# Mutating an antibody Fv against a Eubacteriales regulatory protein

The target is a regulatory protein from Eubacteriales: MSNDRKNKFVSIGYGNVVNSDRVLAVLSVSGHAAQRRLKIAEEQGKLIDGTCGRKTRAIIVLDQDGCVLTTGLNAQTLTDRLNGENTDDE

The starting Fv, numbered sequentially along each chain, is: VH: EVQLQQSGGELAKPGASVKMSCKSSGYKYDFAVIHWAKQAAGAGLEWIGYITTNGVVMAYNAAFKGKATLAADKSSSTAYMAAAALTSEDSAVYYCARVEHLYITYWGQGTTLTVSS VL: DVLMTQAPLTLPVSLGDQASISCRSSQALLHEIFGNLLEWYLQKPGQSPALLIYKASNRASGVPDRFSGSGSGTDFTLKISRVEAEDLGVYYCFQSAHNPPTFGGGTKLEIK

Computed backbone of the complex, before any changes:
Amino acid sequence: MSNDRKNKFVSIGYGNVVNSDRVLAVLSVSGHAAQRRLKIAEEQGKLIDGTCGRKTRAIIVLDQDGCVLTTGLNAQTLTDRLNGENTDDE
Amino acid sequence: EVQLQQSGGELAKPGASVKMSCKSSGYKYDFAVIHWAKQAAGAGLEWIGYITTNGVVMAYNAAFKGKATLAADKSSSTAYMAAAALTSEDSAVYYCARVEHLYITYWGQGTTLTVSS
Amino acid sequence: DVLMTQAPLTLPVSLGDQASISCRSSQALLHEIFGNLLEWYLQKPGQSPALLIYKASNRASGVPDRFSGSGSGTDFTLKISRVEAEDLGVYYCFQSAHNPPTFGGGTKLEIK
């Protein structure tokens, strides 16, 4: 069954959207794990910069592509959105 | 060796829609970000939006929301841009461009769209 | 939107001259993690743009060392130490530090 009516792109700030079904994890940028993943993703060409302005507050780890997406939203805000806090958003 | 092959030029009437393609080949990484840009005759470059090759992440310039729609098909290594409700102001060369390591490294040859008046 | 202002709009030169192109952004382009997210592209007549400089000062693969980029924050410069005929065309700066990413208006390098 196609999910064309259920395709849920969630805002991650500044005009960027992500398919919520493809998110594995949200990490605060202040952690050592996030910093390590950012550098590895950049080296492998799998980094997407979704920030606007200067501060990256969180990174989003995408599924088995190993891609990392930066965002200016903090991890809590992203987690809330991904858990459906805005499920009625059209 | 990396190449972005864009679909052929288009001639359209006002009010019509068009869908153009951008096929990647020769790359080391099958994942990438594909940007789209517009260059009207005699004008500079204007950013339309981006989509990742797996279709998971995208963004649009607010000026092109409702006008342009981006899509990607990972299995064919092809990104698409559709433009709707065409007017003569949409006549331009449209480029796709592939990002490696946070900056655009490769550009397609461009697709010329001509919207009759 | 971040405004990218290039100067001059047209730069006539003789072959062998030094050329200098300015790009000023309305907001700082320094990313706290990735540095200055400012690129330079050259679009030769009848061709697609091609990358010259990334992160303000790094030459892309295959770009001759007569091209150099400098600057930080809001003020950036592209220099060509000895202009050759193959360098003619329109130069664009581009920022991706802010959404939407934006191009400068272009600088046409031409033979006087």

All structures and outcomes here are model predictions, not experimental results.

## Step 1: VH V57T and VL N99S

The complex with this variant is predicted to be weaker than the starting one. In the parent, VH V57 rests against target I48 and L69, while VL N99 hydrogen-bonds to the backbone of target Y14 and touches C52. The variant cannot be placed reliably, so we can only infer a cost from bringing a hydroxyl to a hydrophobic patch, shortening the asparagine, or both.

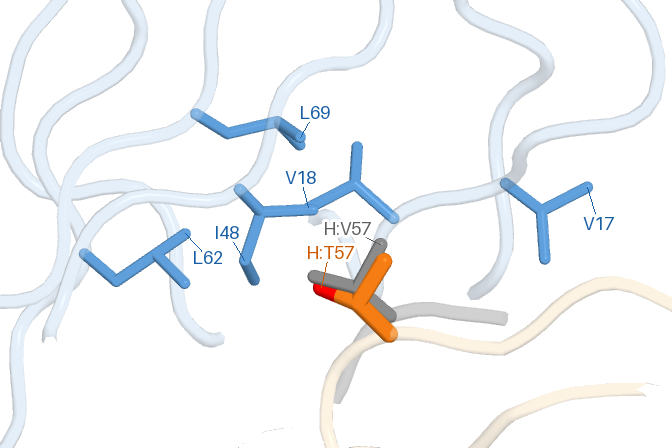
VH V57T near target I48 and L69, with the old side chain gray, the new one orange and target residues blue. Here and below, any dashes link polar atoms that lie close in one sampled model; the text goes by what most predictions agree on, which may be fewer bonds.

## Step 2: VH V56I, VL F34W and VL A97L

Together, these mutations greatly improve predicted binding, and the variant becomes the parent. VH I56 keeps valine's main-chain hydrogen bond with target N19 and its packing against R22 and L62. VL W34 still covers target L47, but also reaches D49 and donates a hydrogen bond to E42, which a phenyl ring cannot do. VL L97 trades a backbone bond with target G53 for packing against C52.

Nearby, VL N99 gains a hydrogen bond to target N16, while VL H31 loses one to target T51. The larger side chains probably fill the interface better, but their contributions cannot be separated.

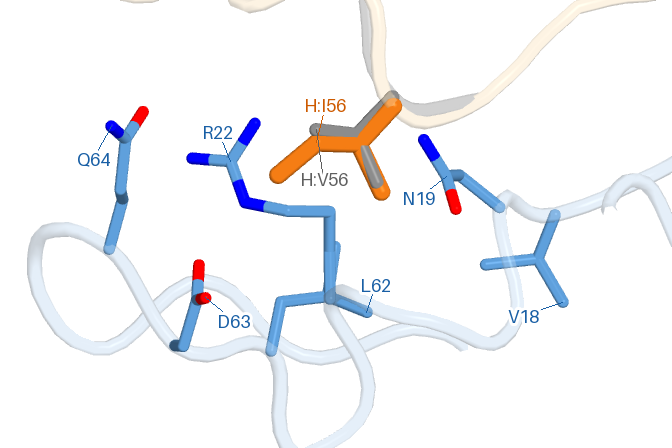
VH V56I beside target N19, R22 and L62.

## Step 3: VH F31L and VL L97V

With this pair in place, the Fv is expected to bind far more loosely. The parent's VH F31 lies against target K46, I48 and C67, and VL L97 against target C52. Both replacements are smaller and may leave gaps, though there is no dependable model of the complex to check.

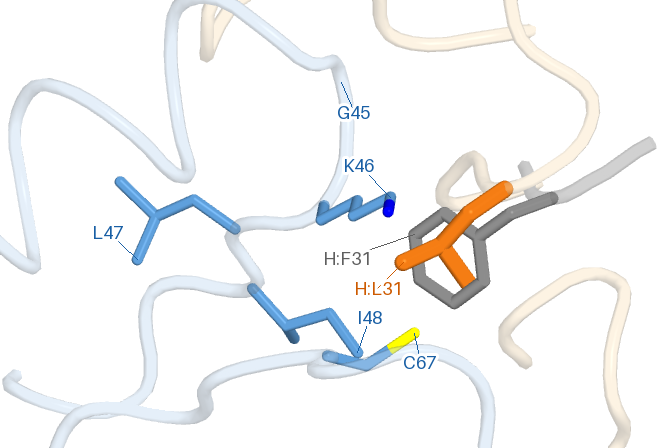
VH F31L beside target K46, I48 and C67.

## Step 4: VH G55R and VH V57N

Set against the parent, this variant has far inferior computed binding. VH G55 only grazes target F9, and VH V57 covers target I48 and L69. The new binding geometry is uncertain. Arginine may not fit where the loop has a glycine, and asparagine, like threonine earlier, is a polar partner for an aliphatic surface.

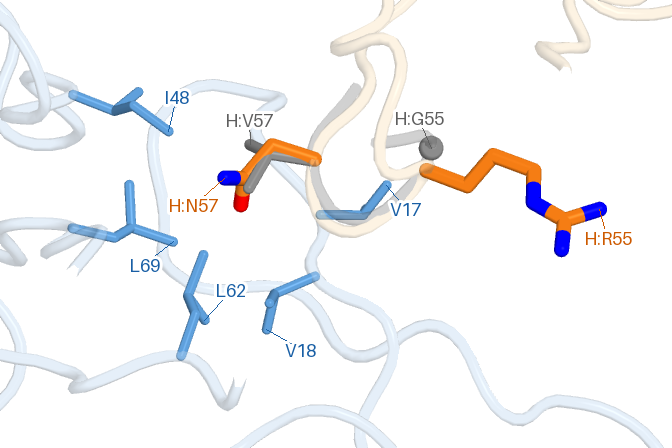
VH V57N and G55R laid onto the parent's pose, near target V17, I48 and L69.

## Step 5: VH I56N and VL I33E

The modelled complex is less tight than the parent's. VH N56 keeps the backbone bond and adds hydrogen bonds to target N19 and Q64, but gives up L62. VL residue 33 moves from brushing target E42 to brushing T56, and VL N99 loses its bond to target N16. The new polar contacts may not repay the lost hydrophobic packing, and a glutamate near target E42 could also be unfavorable.

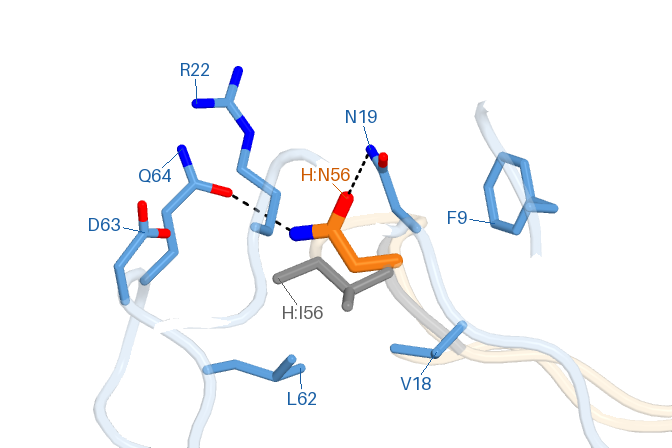
VH I56N among target N19, R22, L62 and Q64.

## Step 6: VH I104S and VL H98Y

Introduced into the parent, these mutations improve predicted binding, and both are carried forward. VL H98 only skims target C52 and R54, whereas the larger tyrosine ring settles against C52. VH residue 104 makes no lasting target contact in either form, yet VH H101 now engages target Q44 and VH T52 meets target I48. The gain could come from the tyrosine, from an adjustment of CDR-H3, or from both.

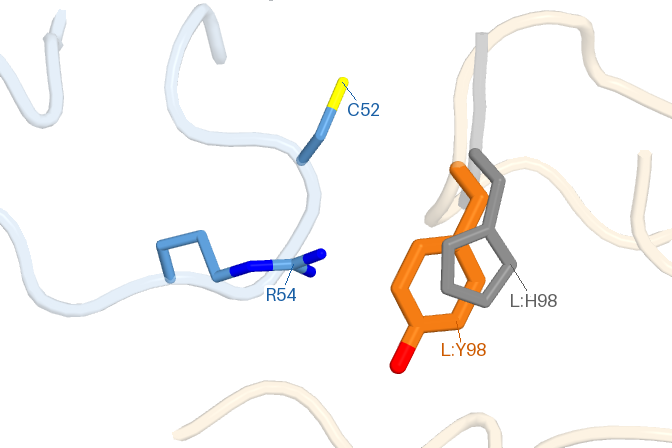
VL H98Y beside target C52 and R54.

## Step 7: VH I56V, VH L102G and VL W34F

Once these changes are made, the Fv is predicted to hold the target more loosely. VH V56 makes the same contacts as isoleucine, and VH residue 102 has no stable contact before or after. VL F34 retains target L47 and D49 but loses the hydrogen bond to E42. That bond is a plausible cause, although the smaller valine or a more flexible CDR-H3 could contribute.

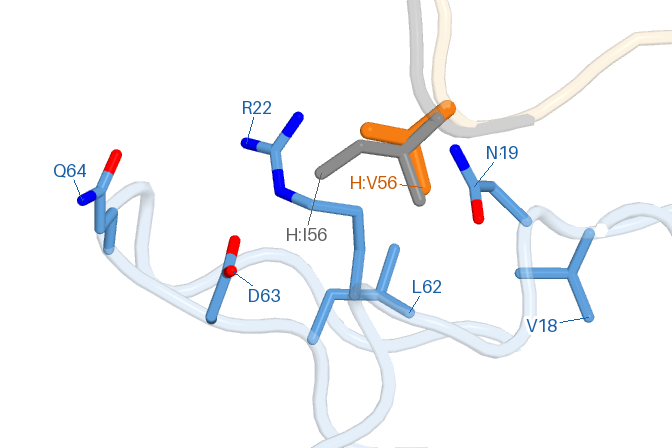
VH I56V beside target N19, R22 and L62.

## Step 8: VH I56W

Compared with the parent, this variant is far inferior in modelled binding. Tryptophan preserves the contacts with target N19, R22 and L62 and adds Q64, so the local contacts do not explain the drop. Elsewhere, VH F31 loses target D65 and VH T52 loses target I48, suggesting that the bulky indole shifts the neighboring loops.

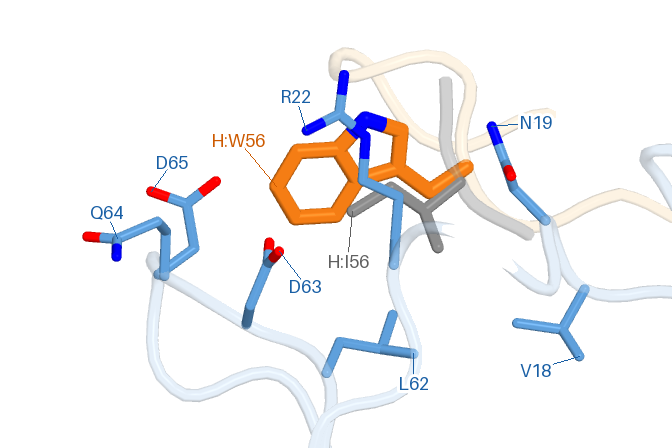
VH I56W among target N19, R22, L62 and Q64.

## Step 9: VL H31Y

This variant forms a weaker predicted complex than the parent. VL H31 sits lightly against target D49, T51 and G53. Tyrosine leans on G53 alone, and VH H101 loses its hydrogen bond to the backbone of target Q44. The larger ring may be a poorer match for this small polar site.

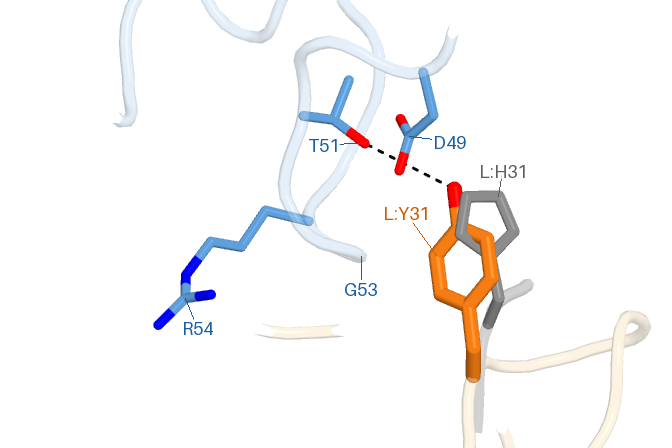
VL H31Y near target D49, T51 and G53.

## Step 10: VL I33V

This mutation has essentially no effect on computed binding, and the parent is retained. Both side chains make only glancing contact with target E42, so the extra methyl group of isoleucine appears to do little.

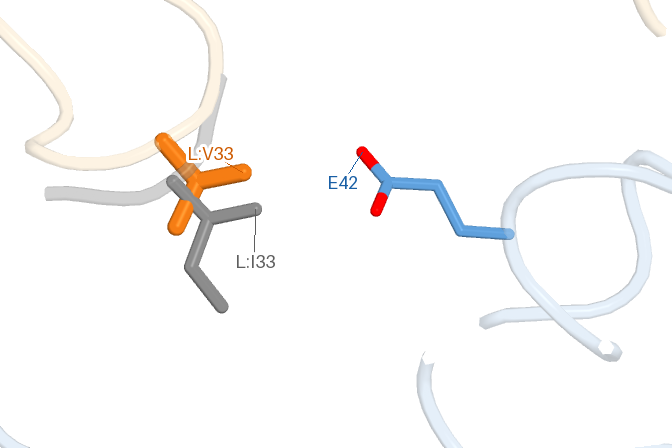
VL I33V beside target E42.

## Step 11: VL H31A

With alanine here, the Fv is expected to bind more loosely. The light contacts with target D49, T51 and G53 disappear, with no other change in contacts. Since both a larger and a smaller residue fall short, histidine's shape and polarity probably matter. It does hydrogen-bond to target D49 in several related models.

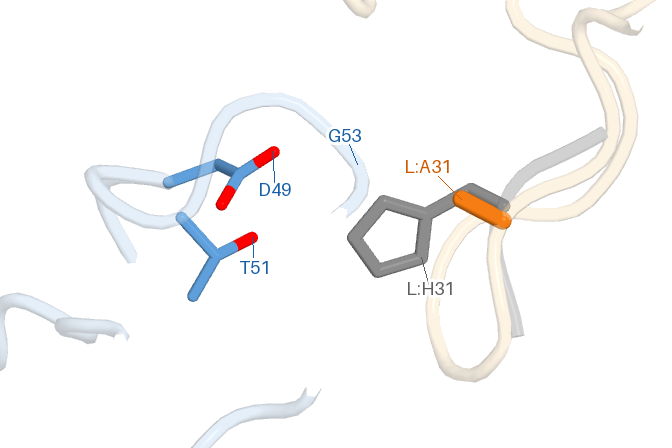
VL H31A near target D49, T51 and G53.

## Step 12: VH V57I, VH M58T and VL L97Q

Against the parent, predicted binding is far poorer. VH I57 keeps target I48 and L69 and adds L62. VH T58 preserves the backbone bond with target V17 but loses methionine's packing on F9 and V17. VL Q97 only grazes target C52 and G53, where leucine sits firmly, and VH H101 loses its bonds to target Q44 and G45. Lost nonpolar packing is a likely cause, and VH V57I cannot be judged separately.

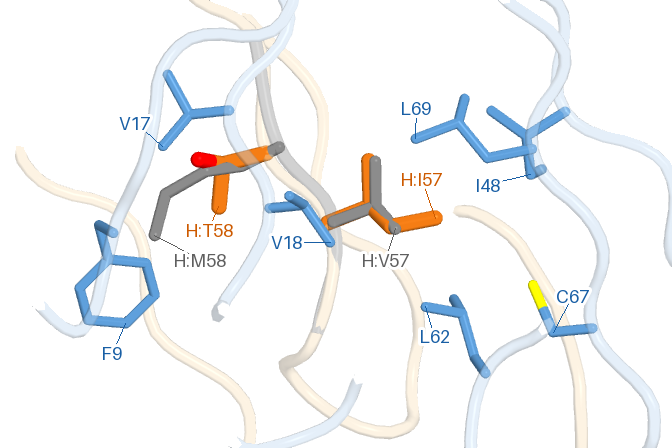
VH V57I and M58T near target F9, V17, I48 and L69.

## Step 13: VL P101R

The complex is predicted to be tighter, and this variant becomes the parent. Neither proline nor arginine makes a persistent target contact, so direct interactions do not explain the gain. VL N99 recovers its hydrogen bond to target N16, while VH T52 slips off target I48. Replacing proline may let CDR-L3 settle more favorably.

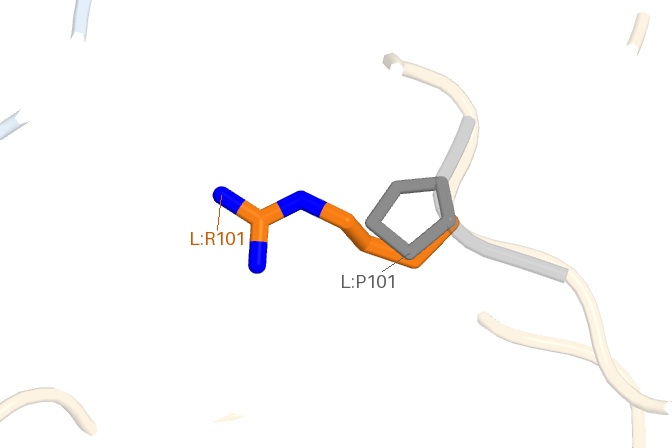
VL P101R, with no target residue close enough to draw.

## Step 14: VH F31L

Introduced alone, this mutation impairs modelled binding. Phenylalanine spans target K46, I48, D65 and C67, whereas leucine reaches only K46 and C67. VH N54 also loses its hydrogen bond to target D65. The broad ring seems to suit this surface, which may account for part of the loss in step 3.

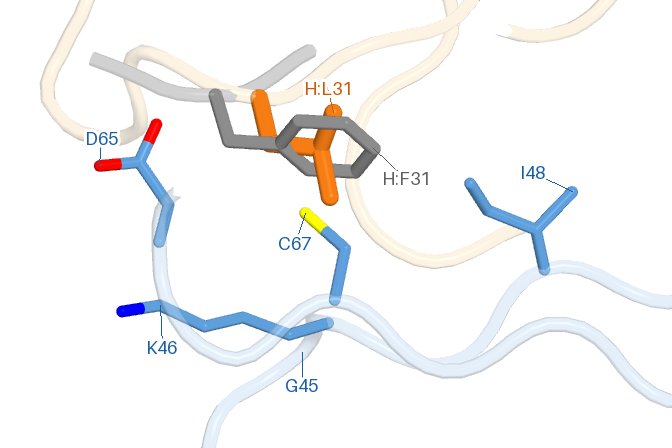
VH F31L among target K46, I48, D65 and C67.

## Step 15: VH I56L and VL I33R

With both mutations, the Fv is predicted to bind much as before, so the parent stays. VH L56 keeps target N19, R22 and L62 and adds Q64. VL R33 adds a salt bridge to its existing contact with target E42, while VH V57 loses target I48. These effects may cancel, or each may simply be small.

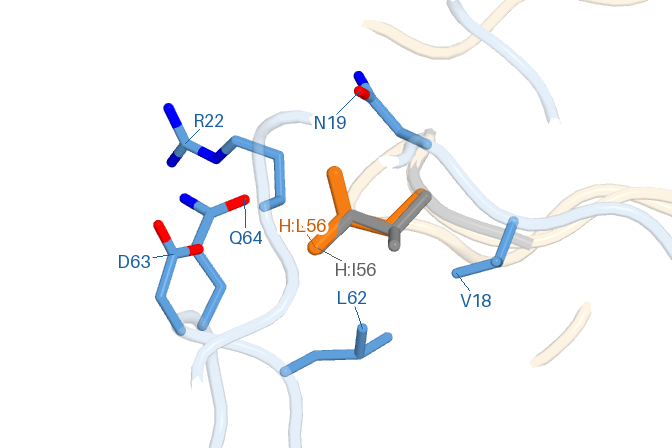
VH I56L among target N19, R22, L62 and Q64.

## The design with VH V56I and I104S, and VL F34W, A97L, H98Y and P101R

The best design comes from step 13 and is predicted to bind far better than the starting Fv: VH: EVQLQQSGGELAKPGASVKMSCKSSGYKYDFAVIHWAKQAAGAGLEWIGYITTNGIVMAYNAAFKGKATLAADKSSSTAYMAAAALTSEDSAVYYCARVEHLYSTYWGQGTTLTVSS VL: DVLMTQAPLTLPVSLGDQASISCRSSQALLHEIWGNLLEWYLQKPGQSPALLIYKASNRASGVPDRFSGSGSGTDFTLKISRVEAEDLGVYYCFQSLYNPRTFGGGTKLEIK

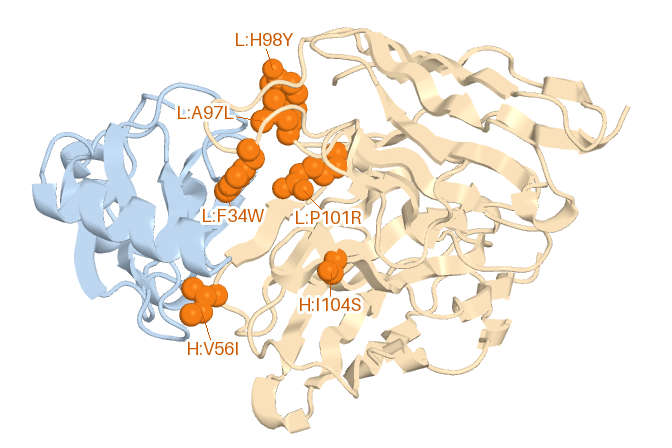
The final complex, with the target pale blue, the Fv pale orange and side chains that differ from the start as orange spheres.

## What this target wants from a binder

The predictions favor a CDR-H2 that pairs its backbone with target V17 and N19 and lays hydrophobic side chains on the adjoining strands. That means a medium aliphatic residue at VH 56, valine at VH 57 against target I48 and L69, and methionine at VH 58 against target F9. Alongside them, VH 31 does better with phenylalanine than with leucine.

In VL, the favored combination has H31 near target D49, W34 across target E42, L47 and D49, and L97 and Y98 on the target loop from C52 to R54. VL N99 supplies hydrogen bonds to target Y14 and N16, perhaps helped indirectly by VL R101, while VL 33 tolerates some variation.

The models argue against tryptophan at VH 56 and against tyrosine or alanine at VL 31. Polar residues at VH 56 to 58, and smaller or polar ones at VL 97, also look unfavorable, though that evidence comes only from combined mutations.